User: What chemical problem does this site on profilin, from Pezizomycotina fungi, pose for a nanobody?

Target sequence: MSWQAYVDSSLVGTGHIDKAAIISAAGDSTWAATPGFTLSPDEMKFISAVLGDNGKGSNVDKVFAEGLHVAGQRYVAFNIEGRHVYGRQGKTGVIIVKTTQAILVAHYGENAVAGNSTQTVEALADYLVKAGY

Starting nanobody: QVQLQESGGGLVQPGGSLRLSCAASGSFSSILFYGWYRQAPGKQREQVATIFSNGETDYADSVKGRFTISRDNAKNTVYLQMNSLKPEDTAVYYCNAFYLTTSGRTKASWGQGTQVTVSS

Advisor: The site is largely helical and mixes oily side chains with polar ones. A binder has to cover the target's Y6, A123, L124 and Y127 while accommodating hydrogen-bonding groups on S2, S9, S10 and Q119. The starting nanobody uses all three binding loops, or CDRs, and part of its framework. Numbering is sequential along each chain, with no antibody scheme. All structures and binding outcomes here come from computation, not measurement.

User: What does D58Y/G104K, written D58→Y/G104→K, do to the nanobody?

Advisor: The modelled interaction gets much weaker. In the start, CDR2's D58 lies against the target's M1 and S2 and hydrogen-bonds to their backbone, while the backbone of CDR3's G104 bonds to target H16. The edited design has no reliable placement. Losing the carboxylate or adding bulk at 104 could each be responsible. The start remains the working design.

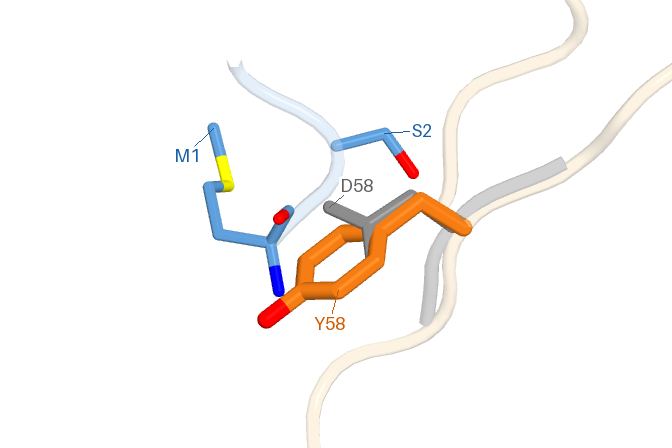
D58→Y is overlaid on the earlier pose near target M1 and S2, with the old side chain gray, the new one orange and target residues blue. These views use one predicted model apiece and draw its polar contacts as dashes; only those that persist from model to model count as bonds in the text.

User: What about E56→I/T57→N?

Advisor: The calculation strongly disfavors it. In CDR2, E56 hydrogen-bonds to target S2, and T57 has no consistent partner. Isoleucine's side chain cannot make that bond, which may contribute, but the new placement is uncertain and the edits are not separated.

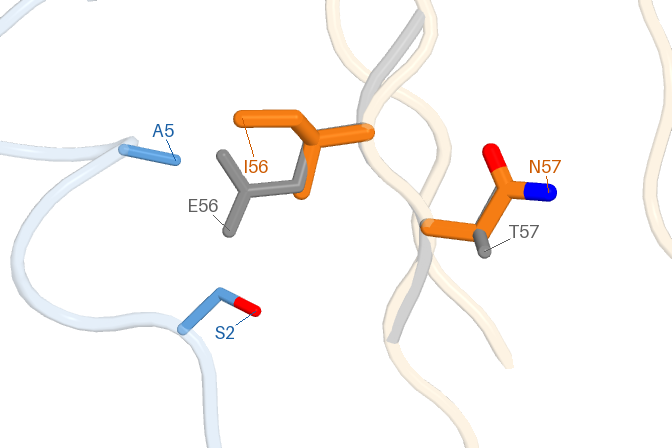
E56→I/T57→N is overlaid on the earlier pose beside target S2 and A5.

User: And Y99→F/T106→A?

Advisor: The modelled interface improves, and this becomes the working design. Both edits lie in CDR3. Position 99 has no lasting target contact with either ring. Alanine at 106 keeps the backbone hydrogen bond to target Q119 but gives up threonine's side-chain bond to it, along with packing on T14 and T120. Those losses do not explain a gain, and this comparison credits neither edit alone.

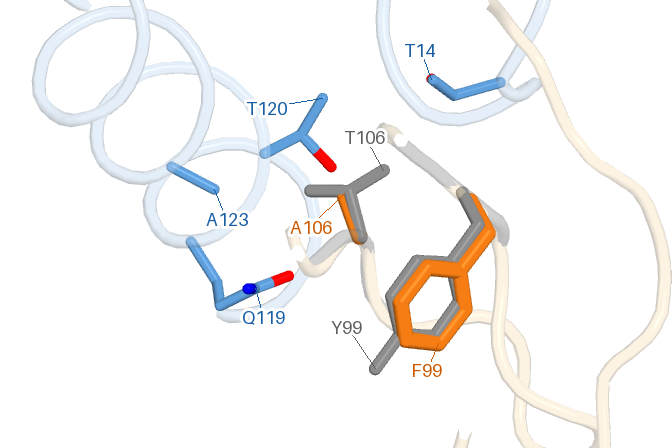
Y99→F/T106→A appears with target T14, Q119, T120 and A123.

User: How does F52→L/F98→Q fare?

Advisor: It is far less likely to bind, by the model. CDR2's F52 rests on target A5 and Y6, and CDR3's F98 covers S10, A123 and L124. With both rings replaced, no dependable pose emerges. A polar amide facing that largely nonpolar patch is a plausible cost, though the smaller residue at 52 may also matter.

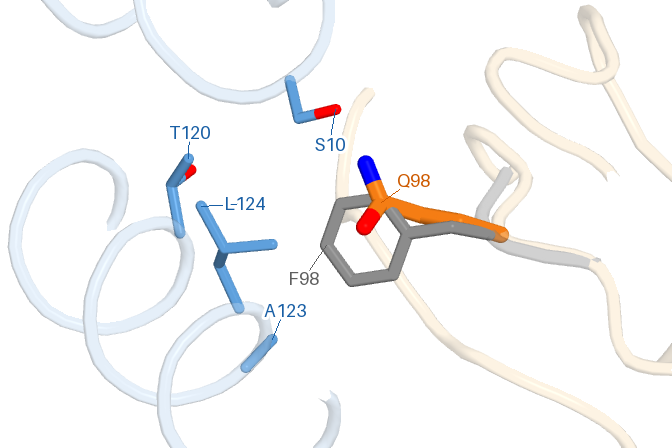
F98→Q is superimposed on the earlier pose among target S10, T120, A123 and L124.

User: What happens with L100→W/G104→Y?

Advisor: The modelled interface deteriorates sharply. In the working design, L100 packs against target T14 and G104 makes its backbone bond to H16. The edited nanobody cannot be placed with confidence. Two large rings may crowd this stretch of CDR3, or one alone might.

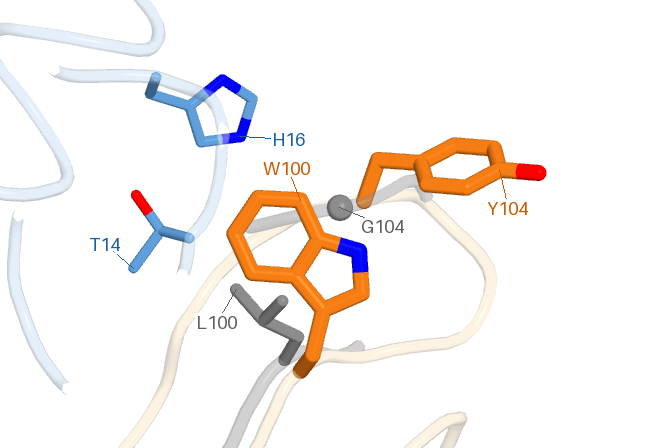
L100→W/G104→Y is laid over the earlier pose near target T14 and H16.

User: What does G35→V do?

Advisor: It makes the modelled interaction much weaker. This CDR1 position only grazes target Y127 as either residue, but the nanobody shifts. Binder F33 loses target L124, Y37 loses A131, and N96 loses its hydrogen bond to Y127. Glycine probably leaves room that a branched side chain takes away.

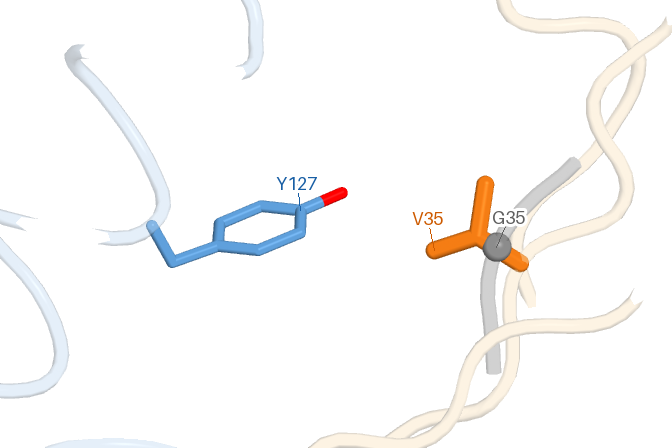
G35→V is shown beside target Y127.

User: And T50→M?

Advisor: The calculation disfavors it. Threonine in CDR2 just brushes target Y6, whereas methionine packs against it, and binder S53 gains a hydrogen bond to target S9. The added contacts leave the decline unexplained.

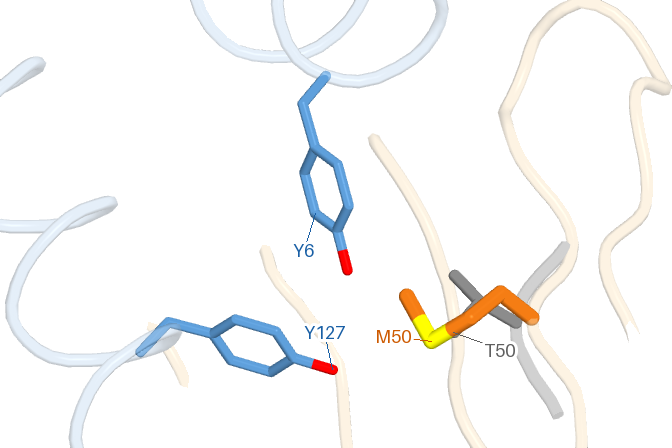
T50→M appears with target Y6 and Y127.

User: What about A106→F?

Advisor: Binding becomes far less likely, by the model. Alanine holds target Q119 through its backbone, and with phenylalanine there is no trustworthy pose. The loop probably runs too close to the target here to fit a ring.

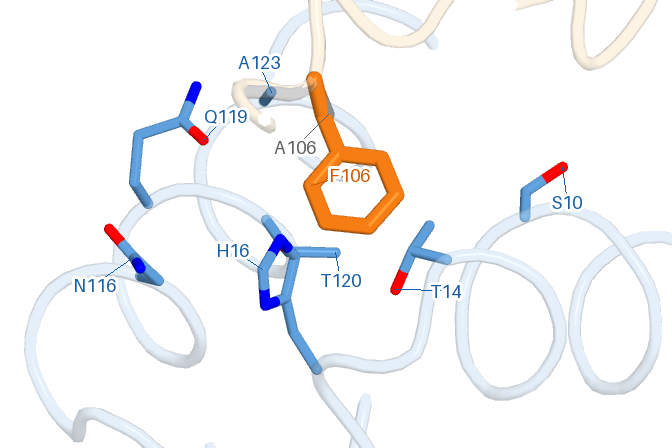
A106→F is overlaid on the earlier pose among target residues including T14, H16, Q119 and T120.

User: How does F33→L/A106→T compare?

Advisor: The modelled interface deteriorates greatly. Before the edits, CDR1's F33 contacts target Y6, S10, L124 and Y127, and A106 bonds to Q119. Afterward, the placement is uncertain. Threonine at 106 is compatible with the starting pose, so the cause could be the leucine or the combination.

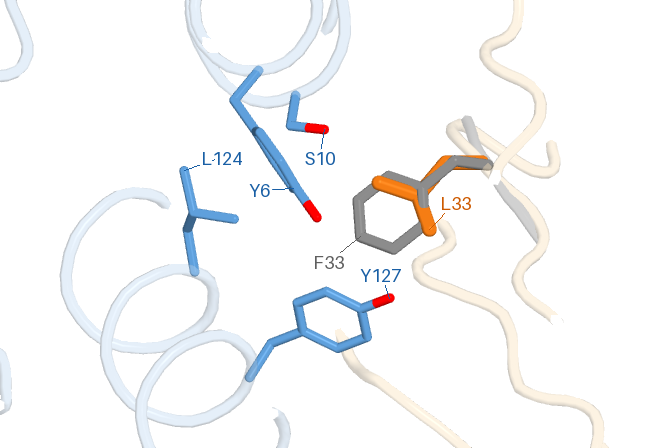
F33→L is shown with target Y6, S10, L124 and Y127.

User: And A106→N?

Advisor: It is heavily disfavored by the calculation. Asparagine could in principle add hydrogen bonds to alanine's backbone link with target Q119, yet no reliable pose results. Its amide may be too bulky or poorly placed to find partners.

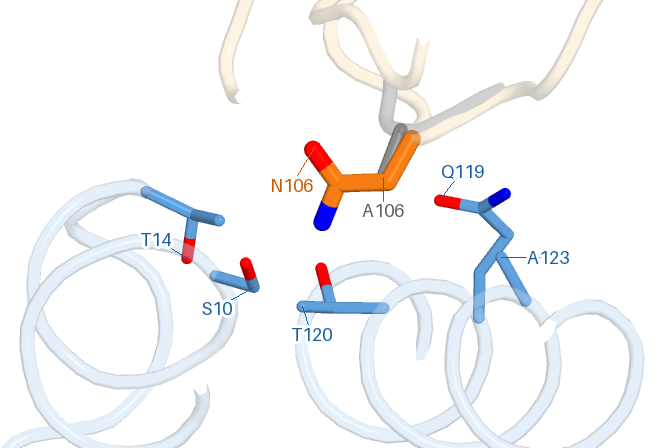
A106→N is superimposed on the earlier pose near target T14, Q119, T120 and A123.

User: What does F33→L do alone?

Advisor: The modelled interaction gets stronger, and the edit joins Y99→F/T106→A in the working design. Leucine keeps target Y6 and Y127 but lets go of S10 and L124. Binder S53 gains a hydrogen bond to target S9, while framework Y37 and W110 stop packing against Y127. The smaller side chain may let the loops settle differently. This design differs from the F33→L/A106→T design only at 106, so with leucine at 33, the predictions clearly prefer alanine to threonine.

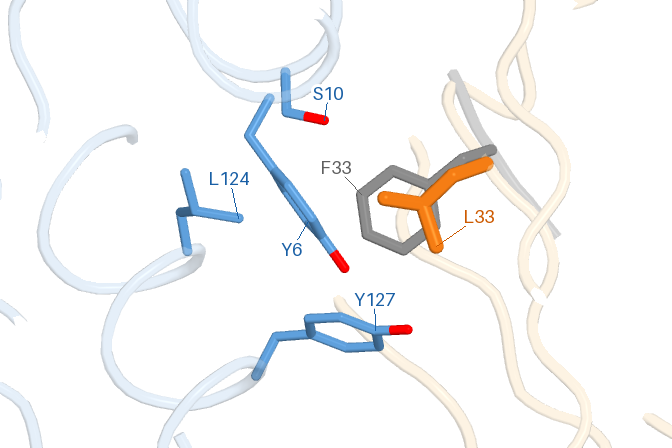
F33→L appears among target Y6, S10, L124 and Y127.

User: What about L33→F/G104→L?

Advisor: That design is less likely to bind, by the model. Phenylalanine regains target S10 and L124, and binder W110 returns to Y127. L104 keeps the backbone bond to target H16, so that bond does not require glycine. Undoing the favorable edit at 33 could explain the decline, leaving the effect at 104 unclear.

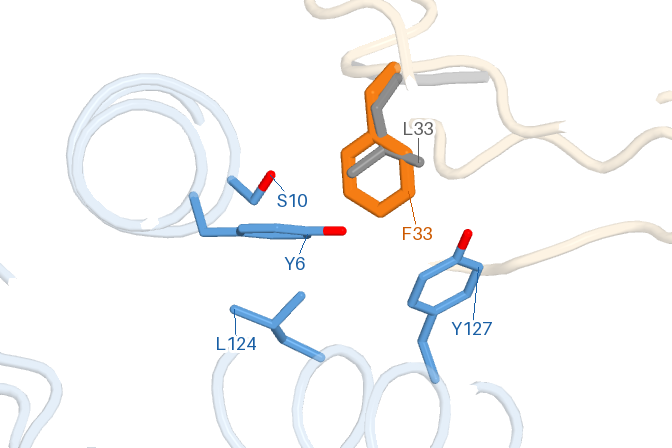
L33→F is shown with target Y6, S10, L124 and Y127.

User: How does A106→N fare with leucine at 33?

Advisor: The modelled interaction again gets much weaker. A pose with A106 bonded to target Q119 gives way to an uncertain placement. Seeing this in both backgrounds, alongside the phenylalanine and threonine results, suggests that space at 106 is tight.

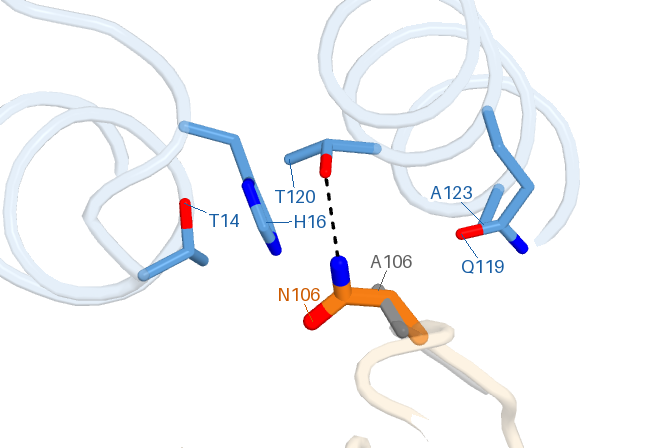
A106→N appears near target T14, H16, Q119, T120 and A123.

User: And K107→I?

Advisor: The modelled interface deteriorates. Neither residue at this CDR3 position touches the target consistently, but binder E56 loses its packing on target A5, and F98 loses Y127. A branched, oily side chain may alter the loop and so act indirectly.

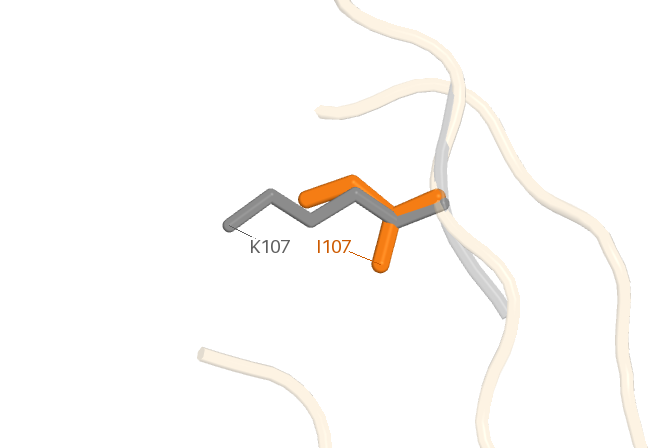
K107→I is shown with no target residue close enough to draw.

User: What does T50→M do in this working design?

Advisor: It is again disfavored by the calculation. Methionine turns a glancing contact with target Y6 into packing, as before. Both backgrounds prefer the smaller, polar threonine, for reasons the contacts do not reveal.

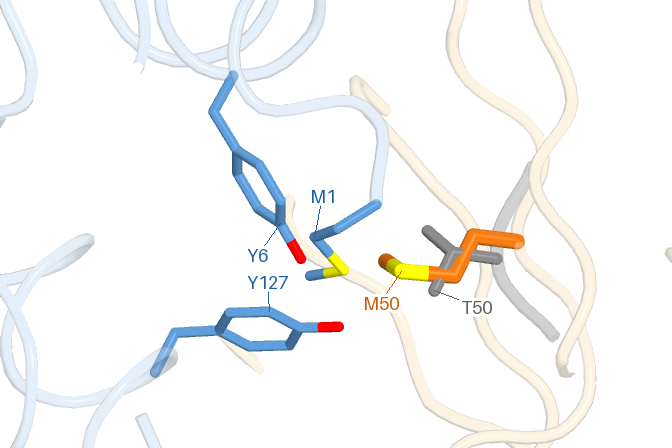
T50→M is shown beside target M1, Y6 and Y127.

User: What happens with R105→Y?

Advisor: The design is much less likely to bind, by the model. Both side chains lie against target Q119 from CDR3, so the contacts offer no explanation. Arginine's charge or flexibility may supply something a rigid, neutral ring lacks.

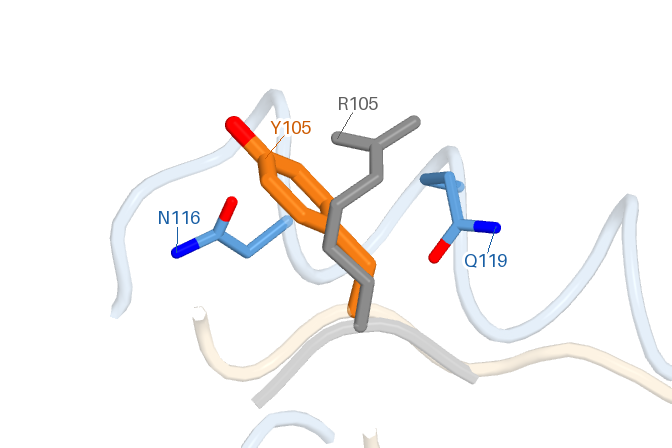
R105→Y appears with target N116 and Q119.

User: How about F98→L?

Advisor: The modelled interaction gets weaker. Phenylalanine presses against target S10, A123, L124 and Y127, whereas leucine only skims them. Binder F52 picks up target S9, and E56 loses A5. Leucine is still hydrophobic, so the ring's reach and broad face seem to matter.

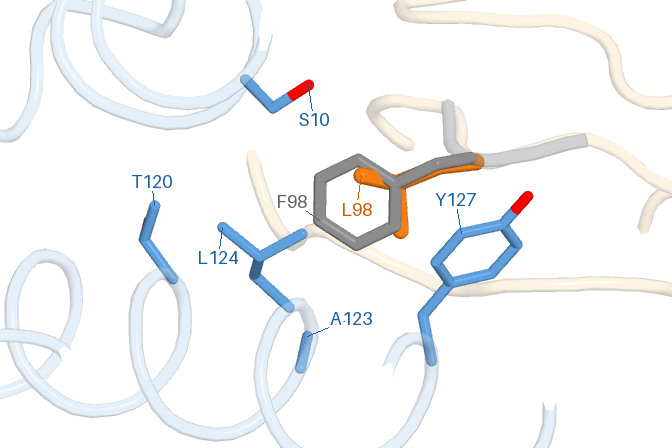
F98→L is shown among target S10, T120, A123, L124 and Y127.

User: And K107→E?

Advisor: The calculation favors it, and it enters the working design. Like lysine, glutamate has no persistent target partner, so direct contacts do not account for the gain. Since isoleucine is disfavored, simply removing the positive charge seems insufficient. A negative, water-friendly side chain may suit the loop's surroundings.

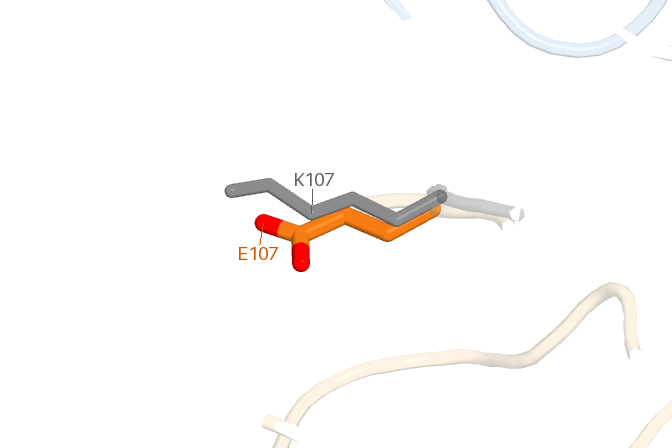
K107→E appears with no target residue near enough to draw.

User: Which design comes out best overall?

Advisor: The one carrying F33→L/Y99→F/T106→A/K107→E. Its modelled interaction is much stronger than the start's, and its interface is predicted with confidence.

Final nanobody: QVQLQESGGGLVQPGGSLRLSCAASGSFSSILLYGWYRQAPGKQREQVATIFSNGETDYADSVKGRFTISRDNAKNTVYLQMNSLKPEDTAVYYCNAFFLTTSGRAEASWGQGTQVTVSS

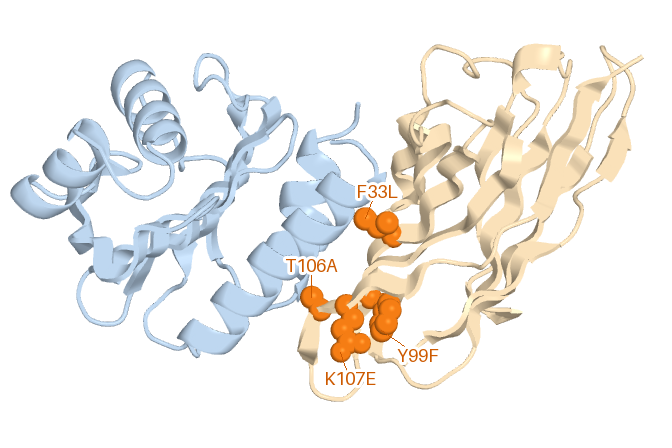
The whole final complex shows the target in pale blue and the binder in pale orange, with side chains that differ from the start as orange spheres.

User: What does this target want from a binder?

Advisor: The predictions favor a hydrophobic center with carefully sized side chains. The binder's aromatic F98 spans target S10, A123, L124 and Y127, while the smaller L33 meets Y6 and Y127. Binder F52 covers target A5 and Y6, L100 meets T14, and W110 lies on Y127, K130 and A131, though no design isolates their contributions.

Hydrogen bonds surround that center in the model: binder D58 to the backbone of target M1 and S2, S53 and the L32 backbone to S9, N96 to Y127, and the backbones of G104 and A106 to H16 and Q119, respectively.

On the binder, the calculation prefers glycine at 35, threonine at 50, arginine at 105, alanine at 106 and glutamate at 107. It argues against added bulk at 35 or 106, methionine at 50, losing the ring at 98, tyrosine at 105 and isoleucine at 107. The paired edits also suggest caution at 52, 56, 58, 100 and 104. At this site, extra contacts alone are a poor guide to what the predictions favor.